Mutating a minibinder against a polymerase nucleotidyl transferase domain

The target is a polymerase nucleotidyl transferase domain-containing protein from Thermoprotei.

Target sequence: MLENICRKYRDLKPRLVVLFGSHARGDYTDESDIDILVVSDHVLRDPREAFQQLYDPEEPRVVPIGMNTEVFISKLKRGEPFILEIIEDGKVLCKDPEFHNFILKLYKEVRKNYIRRGRTWIRVNWKNS

Starting binder: MKKDKEFKDFIKWFLKMYIKYLKIFIKRIKKSGGGENVKKEVRLFEKRMAKQFLYLYPLFFSQ

In silico complex, binder last:
């Protein structure tokens, strides 16, 4: 199952495909979904359209979230907890290595502004107006 | 106003997708014979579609 995930999205030429959720954390059950983030230049910016590009009713266990590359970078820069959690807890299934290195460097800088308590993210270095 | 219209449009879109995929799911269950696991498969379909909604809603409204 997981080995074939990257081939499934091959036509989108993804920059990054990450397993997240309970499978990435190791606290899943036999009924757990396989949560996948697909980052691609070819995924549309509207999350509804991104869902329609990725969802396969023949493999309903796979729960895909698609993000355009620029949307992903923007959310990471803003420190959105969903993105931080995926980068910190997720397991990379496939990647463009240069893109992944760029993301890890950016994450390292953004990460400094947060404290994590379990699955809660608390910002500690506020930028005032 | 604009946010109410966007929410209403998002809900309408999601319901259309839910019904579309429910129809495909029912066809798959009928072709496979259904059997003893039908109740479990229905529960899993509902859970997965609800999870998709929970992922998509904040993504759509945080753009």
């Amino acid at each position: 199952m997981l080995e074939n995930i990257c081939r499934k999205y091959r036509d989108l030429k993804p920059r990054l495909v990450v397993l997240f959720g309970s499978h990435a954390r190791g606290d899943y059950t036999d009924e757990s979904d396989i949560d996948i983030l697909v980052v691609s230049d070819h995924v549309l910016r509207d999350p509804r359209e991104a869902f329609q590009q990725l969802y396969d009713p023949e493999e309903p266990r796979v729960v895909p979230i698609g993000m355009n590359t620029e949307v992903f970078i923007s959310k990471l820069k803003r420190g959105e907890p969903f993105i931080l959690e995926i980068i910190e807890d997720g397991k990379v299934l496939c990647k463009d290595p240069e893109f992944h290195n760029f993301i890890l460097k950016l994450y390292k800088e953004v990460r400094k502004n947060y404290i994590r308590r379990g699955r809660t993210w608390i910002r500690v270095n506020w930028k005032n107006s | 106003m604009k946010k109410d219209k966007e929410f209403k449009d998002f809900i309408k879109w999601f319901l259309k997708m839910y019904i579309k995929y429910l129809k495909i799911f029912i066809k798959r269950i009928k072709k496979s014979g259904g059997g003893e696991n039908v109740k479990k498969e229905v529960r899993l379909f509902e859970k997965r579609m609800a999870k998709q909604f929970l992922y998509l809603y904040p993504l759509f409204f945080s753009q």

All structures and binding outcomes here are computed, not measured.

Design 1 makes the binder mutations D9V, W13K, R48K and L59D. In the starting parent, D9 grazes target R48, W13 lies against target R48, F51 and Q52, binder R48 forms a salt bridge with target D33, and L59 touches target P47 and M67. Predicted affinity falls sharply, and no reliable bound arrangement emerges. Charges at the packing positions 13 and 59 are plausible causes, though neither is tested alone.

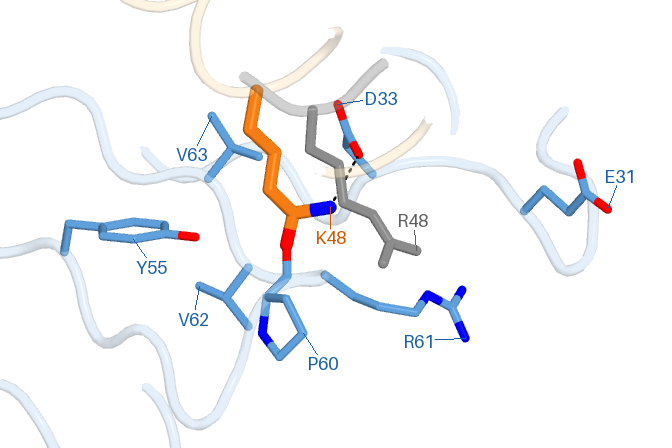
Binder R48K near target D33, P60 and R61, with the old side chain gray, the new one orange and target residues blue. Throughout, dashed lines are the polar contacts of just the one model drawn; the text follows the consensus of the predictions, so the two can differ.

Design 2 is M17R, at a first-helix position that rests on target Q52. The mutation is predicted to be deleterious. Arginine still reaches that glutamine, but binder W13 and Y21 both lose target F51, suggesting that the long, charged side chain disturbs nearby aromatic packing.

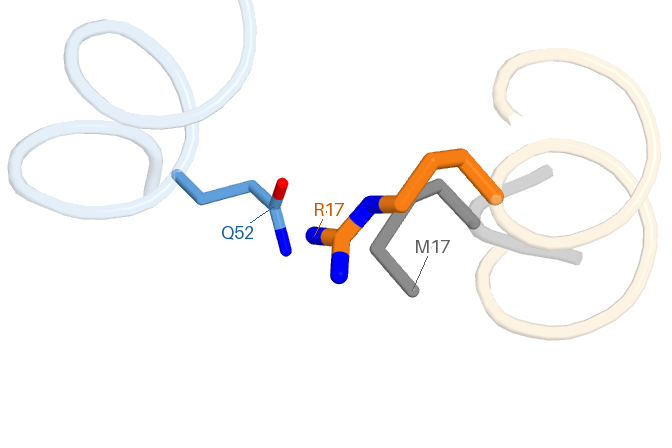
Binder M17R beside target Q52.

Design 3 is F60D, replacing a ring at the end of the second helix that leans on target R48. Predicted binding is reduced. The aspartate forms a salt bridge with that arginine but also sits near target D46. Repulsion and the loss of nonpolar surface probably outweigh the new pairing.

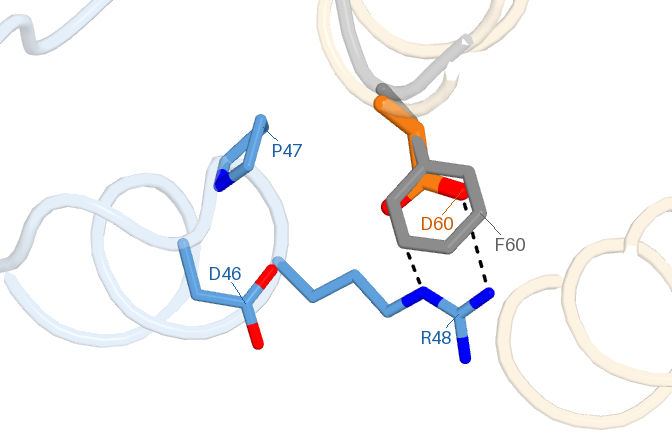
Binder F60D with target D46, P47 and R48.

Design 4 combines L44F, Y55A, L59A and S62F. Binder Y55 nestles among target F20, V63, I65 and F82 and hydrogen bonds to target D35. L44 touches target E31, L59 meets target P47 and M67, and S62 hydrogen bonds to target K75. The set is predicted to be strongly deleterious, and the binder cannot be placed with confidence. The two alanines likely remove much of the hydrophobic contact surface.

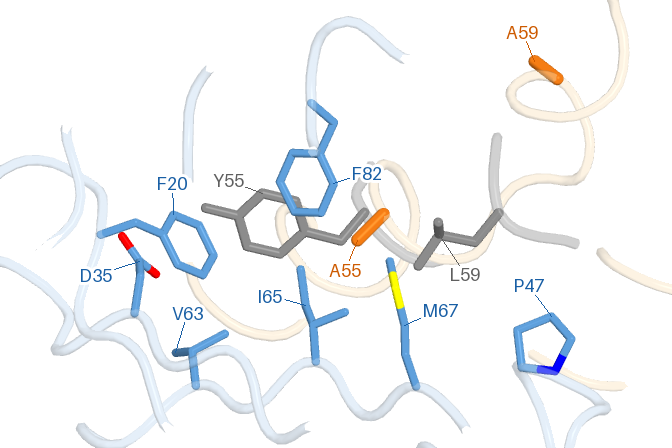
Binder Y55A and L59A with target F20, D35, P47, I65 and M67.

Design 5 is R48I. The parent's arginine pairs with target D33 and lies along target P60 and the like-charged R61. Predicted affinity falls. Isoleucine touches target D33, P60 and V63, but the salt bridge is gone, as is the one from binder K47 to target D33. A bulky nonpolar group may be a poor neighbour for this carboxylate.

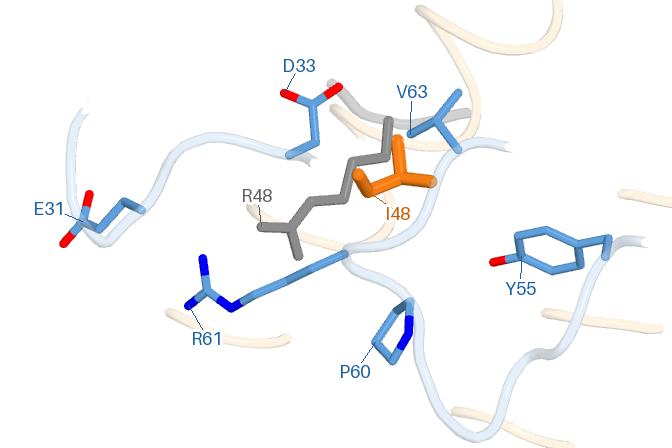
Binder R48I with target D33, P60, R61 and V63.

Design 6 is L44R, where the leucine contacts target E31. Predicted binding is essentially unchanged. Arginine adds a salt bridge to that glutamate, while binder K40 loses touch with it and binder K47 lets go of target D33. The gains and losses may simply cancel, and the starting design remains the parent.

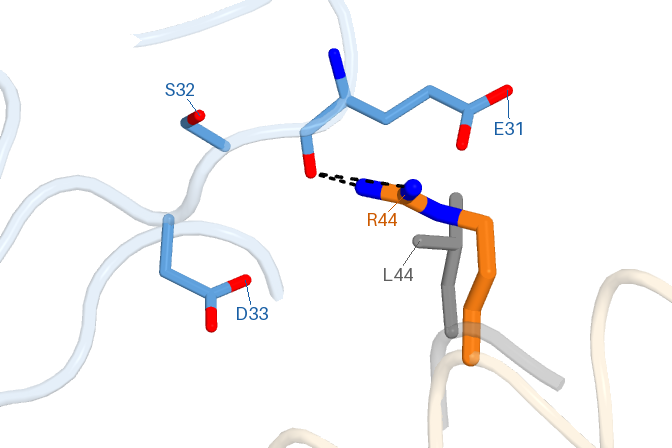
Binder L44R beside target E31, S32 and D33.

Design 7 is R48L, again replacing the arginine paired with target D33. Predicted binding is reduced. Leucine turns toward target F51 and Y55, while binder W13 and Y21 lose their contact with F51. It seems to compete for a surface that the binder already covers, offering nothing to the acidic loop.

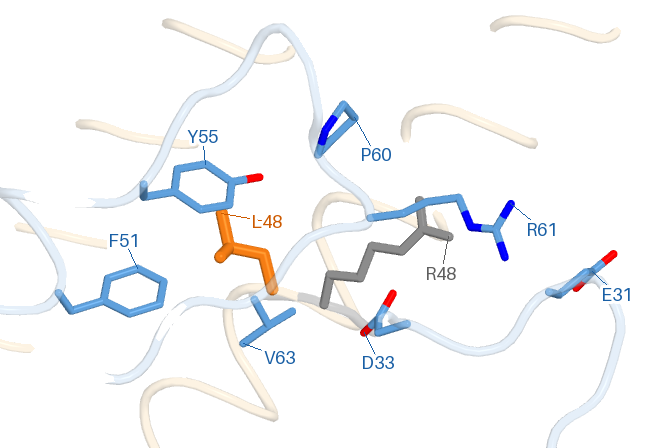
Binder R48L with target D33, F51 and Y55.

Design 8 combines M17L, R28K, K31R and F60L. M17 touches target Q52, R28 target P60 and F60 target R48, while K31 has no lasting contact. Predicted affinity rises, and this becomes the parent. L17 adds target F51, L60 adds target P47, and K28 hydrogen bonds to the backbone of target E58. Binder F45 and F25 now reach target P60, and M49 reaches target Y55. A closer nonpolar fit is a reasonable explanation, but no single mutation can take the credit.

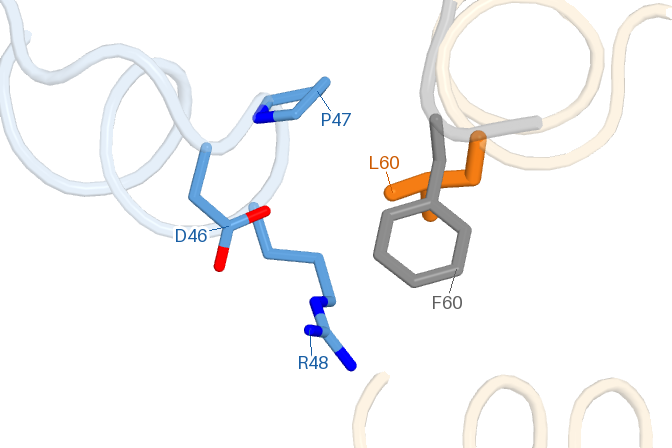
Binder F60L with target D46, P47 and R48.

Design 9 carries Y21V, F25Y, M49W and Q52Y. Binder Y21, M49 and Q52 all gather around target F51 and Y55, and F25 rests on target P60. The combination is predicted to be deleterious. The new aromatics keep their predecessors' partners, and Y52 hydrogen bonds to the backbone of target V62, but V21 no longer reaches target F51 or P57. Shrinking position 21 may cost more than the larger rings return.

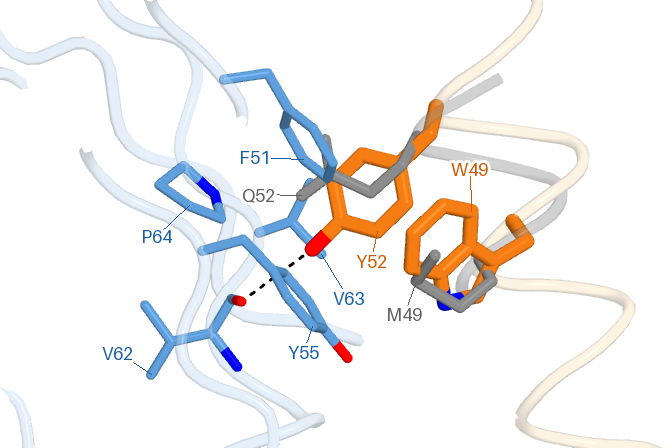
Binder Q52Y and M49W with target F51, Y55, V62, V63 and P64.

Design 10 introduces F25I, K28T, R48S and L56I. In the parent, F25 meets target P60, K28 holds the backbone of target E58, R48 pairs with target D33, and L56 covers target P47 and F51. Predicted affinity falls. I25 shifts to target P57, T28 hardly reaches target E58, and I56 adds target R48. S48 trades the salt bridge for hydrogen bonds to target Y55 and the P60 backbone. A looser hold on the target's loops could be responsible.

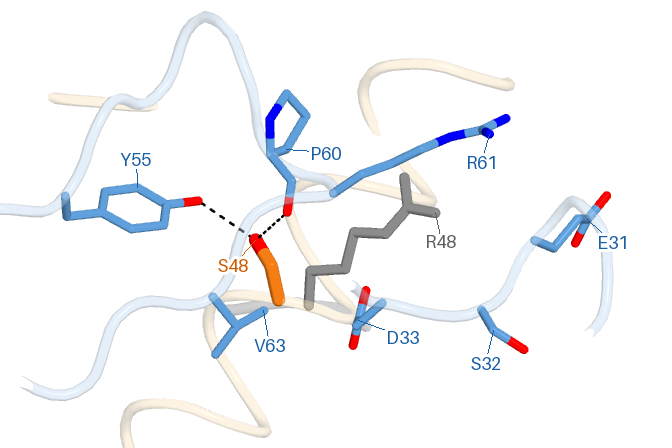
Binder R48S with target D33, Y55 and P60.

Design 11 combines Y18E, V38L, R48G and M49F. Binder Y18 and V38 make no persistent contact, binder R48 pairs with target D33, and M49 lies on target F51 and Y55. The set is predicted to be neutral and is not kept. F49 retains both aromatic partners and G48 makes little contact, while binder K47 and K51 gain contacts with target E31 and D33, respectively. The arginine is thus dispensable in this setting, perhaps because its neighbours or the other mutations compensate.

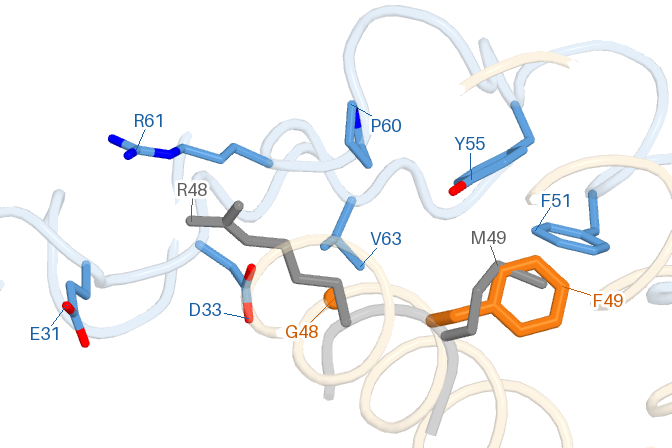
Binder R48G and M49F with target D33, F51, Y55 and P60.

Design 12 is L59A, shortening a side chain that sits against target P47. Predicted binding is greatly reduced. Alanine still touches the proline, and only modest shifts appear elsewhere, so the contacts do not explain the size of the drop. Leucine may bury nonpolar surface that a methyl group cannot cover.

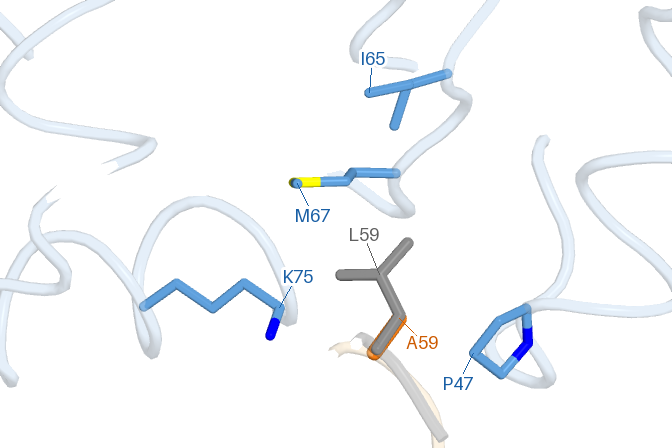
Binder L59A with target P47, I65, M67 and K75.

Design 13 carries F25Y, K28R, Y55W and L60K. F25 touches target P60, K28 target E58, and L60 target P47 and R48, while binder Y55 hydrogen bonds to target D35 beside a hydrophobic patch. Predicted affinity falls steeply. Y25 and R28 keep the old contacts, but W55 loses the hydrogen bond and K60 brings a positive charge close to target R48. Either or both of those changes could account for the loss.

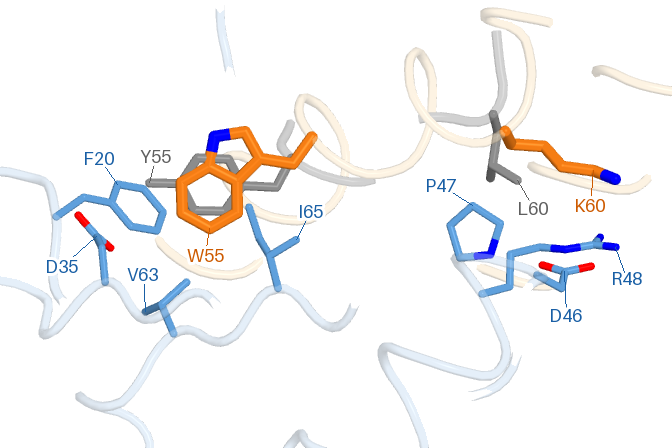
Binder Y55W and L60K with target F20, D35, P47 and R48.

Design 14 introduces L17S, K40G, K51R and L60E. L17 contacts target F51 and Q52, and L60 target P47 and R48. K40 forms a salt bridge with target E31, as K51 does with target D33 and D35. These mutations are predicted to be highly deleterious, leaving no dependable model of the complex. Making both leucines polar is a likely factor, although the altered salt bridges may matter too.

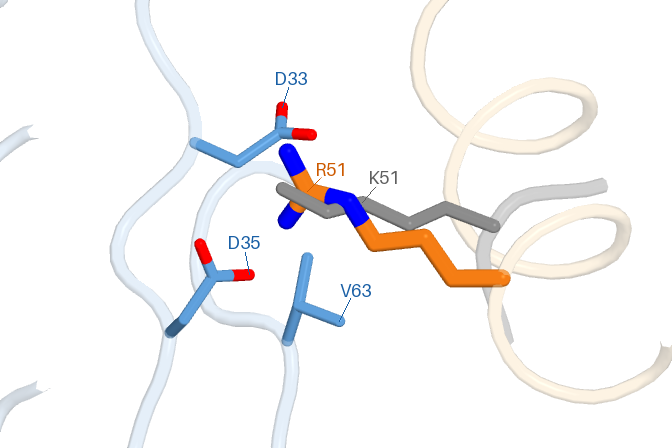
Binder K51R, laid onto the parent's pose, with target D33, D35 and V63.

Design 15 is M49I, where methionine spans target F51 and Y55. Predicted binding is reduced. Isoleucine keeps the tyrosine but loses the phenylalanine, with no other contacts changing. Its shorter, branched side chain probably lacks the reach to cover both rings.

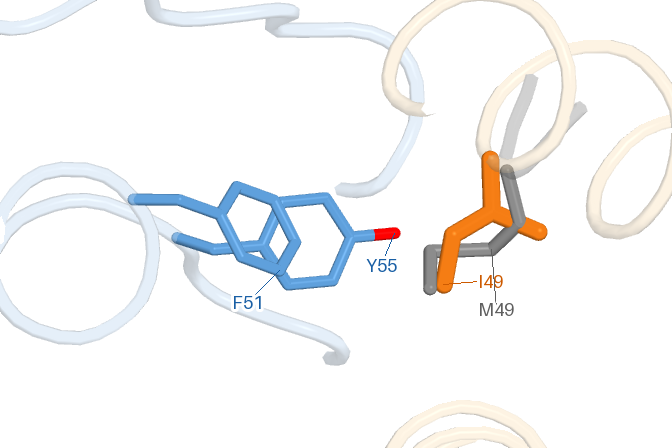
Binder M49I beside target F51 and Y55.

Design 16 combines W13H, Y21V, Y55N and L59D. W13 lies on target R48 and Q52, Y21 on target F51, Y55 and P57, and L59 on target P47. Binder Y55 contacts target F20, D35, V63 and I65. Predicted affinity falls a long way, and the binder's position becomes uncertain. Removing large side chains from both helices presumably leaves too little packing to define a complex.

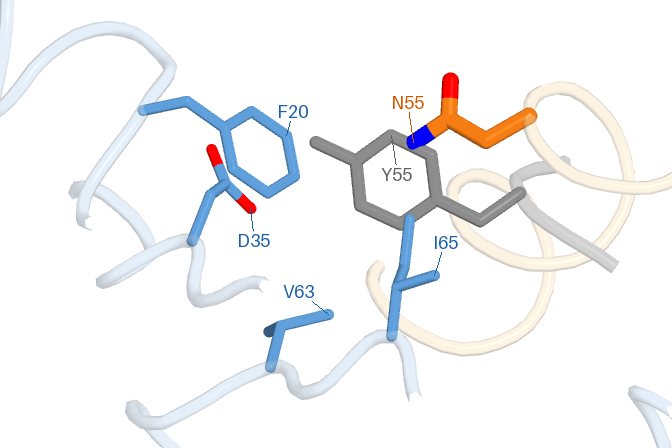
Binder Y55N with target F20, D35, V63 and I65.

Design 17 is P58I, at a second-helix proline with no stable target contact. The mutation is predicted to be beneficial and joins the parent. I58 reaches target F82, as does binder L59, and binder Y55 settles against target D35. The gain may come from extra hydrophobic contact, from a more regular helix once the backbone regains the amide hydrogen that proline lacks, or from both.

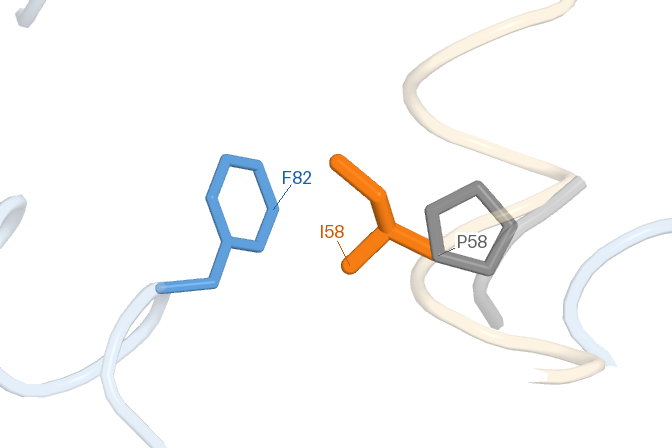
Binder P58I beside target F82.

Design 18 carries L17V, K28Y, R31K and I58Q. L17 touches target F51 and Q52, I58 touches target F82, and K28 rests on target E58, which now forms a salt bridge with binder R31. Predicted binding is about unchanged, so the parent stays. V17 only brushes its partners and K31 loses the salt bridge, while Y28 and Q58 keep their contacts. Tolerance of glutamine suggests that position 58 depends less on being hydrophobic than on not being proline, though the accompanying mutations blur the comparison.

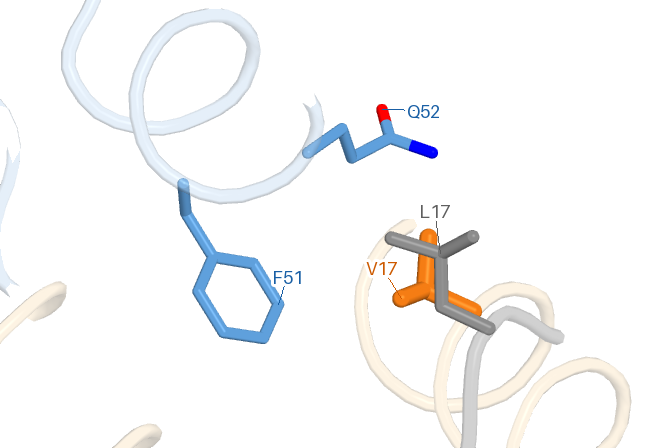
Binder L17V beside target F51 and Q52.

The best overall is design 17, which carries M17L, R28K, K31R, P58I and F60L. Its predicted binding is greatly improved over the start, and its interface is modelled with confidence.

Final binder: MKKDKEFKDFIKWFLKLYIKYLKIFIKKIKRSGGGENVKKEVRLFEKRMAKQFLYLYILLFSQ

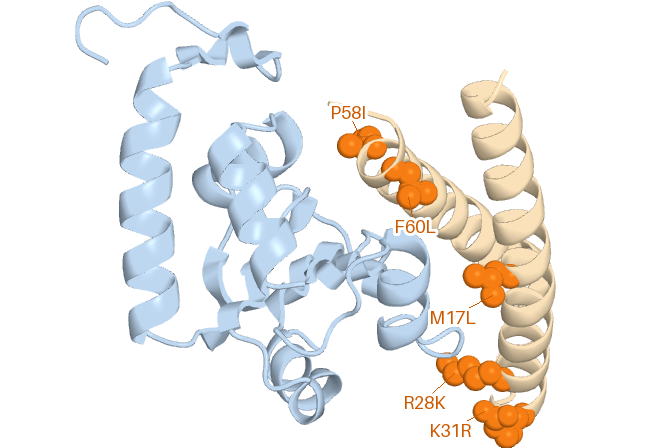
The final complex, with the target pale blue, the binder pale orange and side chains that differ from the start as orange spheres.

The predictions favor a binder whose second helix ends in substantial nonpolar side chains. Leucine at 59, against target P47 and F82, and replacement of proline at 58 with isoleucine both have support from single mutations. Leucine suits position 60, beside target P47 and R48. Tyrosine appears to suit binder position 55, where it covers target F20, V63 and I65 while hydrogen bonding to D35, although it is only changed alongside other residues.

Around target F51, Q52 and Y55, the favored designs keep binder W13 and Y21, a nonpolar residue at 17, and a side chain with the reach of methionine or phenylalanine at 49. The acidic target residues E31, D33 and D35 are met by binder K40, R48 and K51, though the arginine is not always needed and another at 44 brings no predicted gain. The predictions argue against charge at binder position 60, arginine at 17, alanine at 59, isoleucine at 49, and isoleucine or leucine at 48.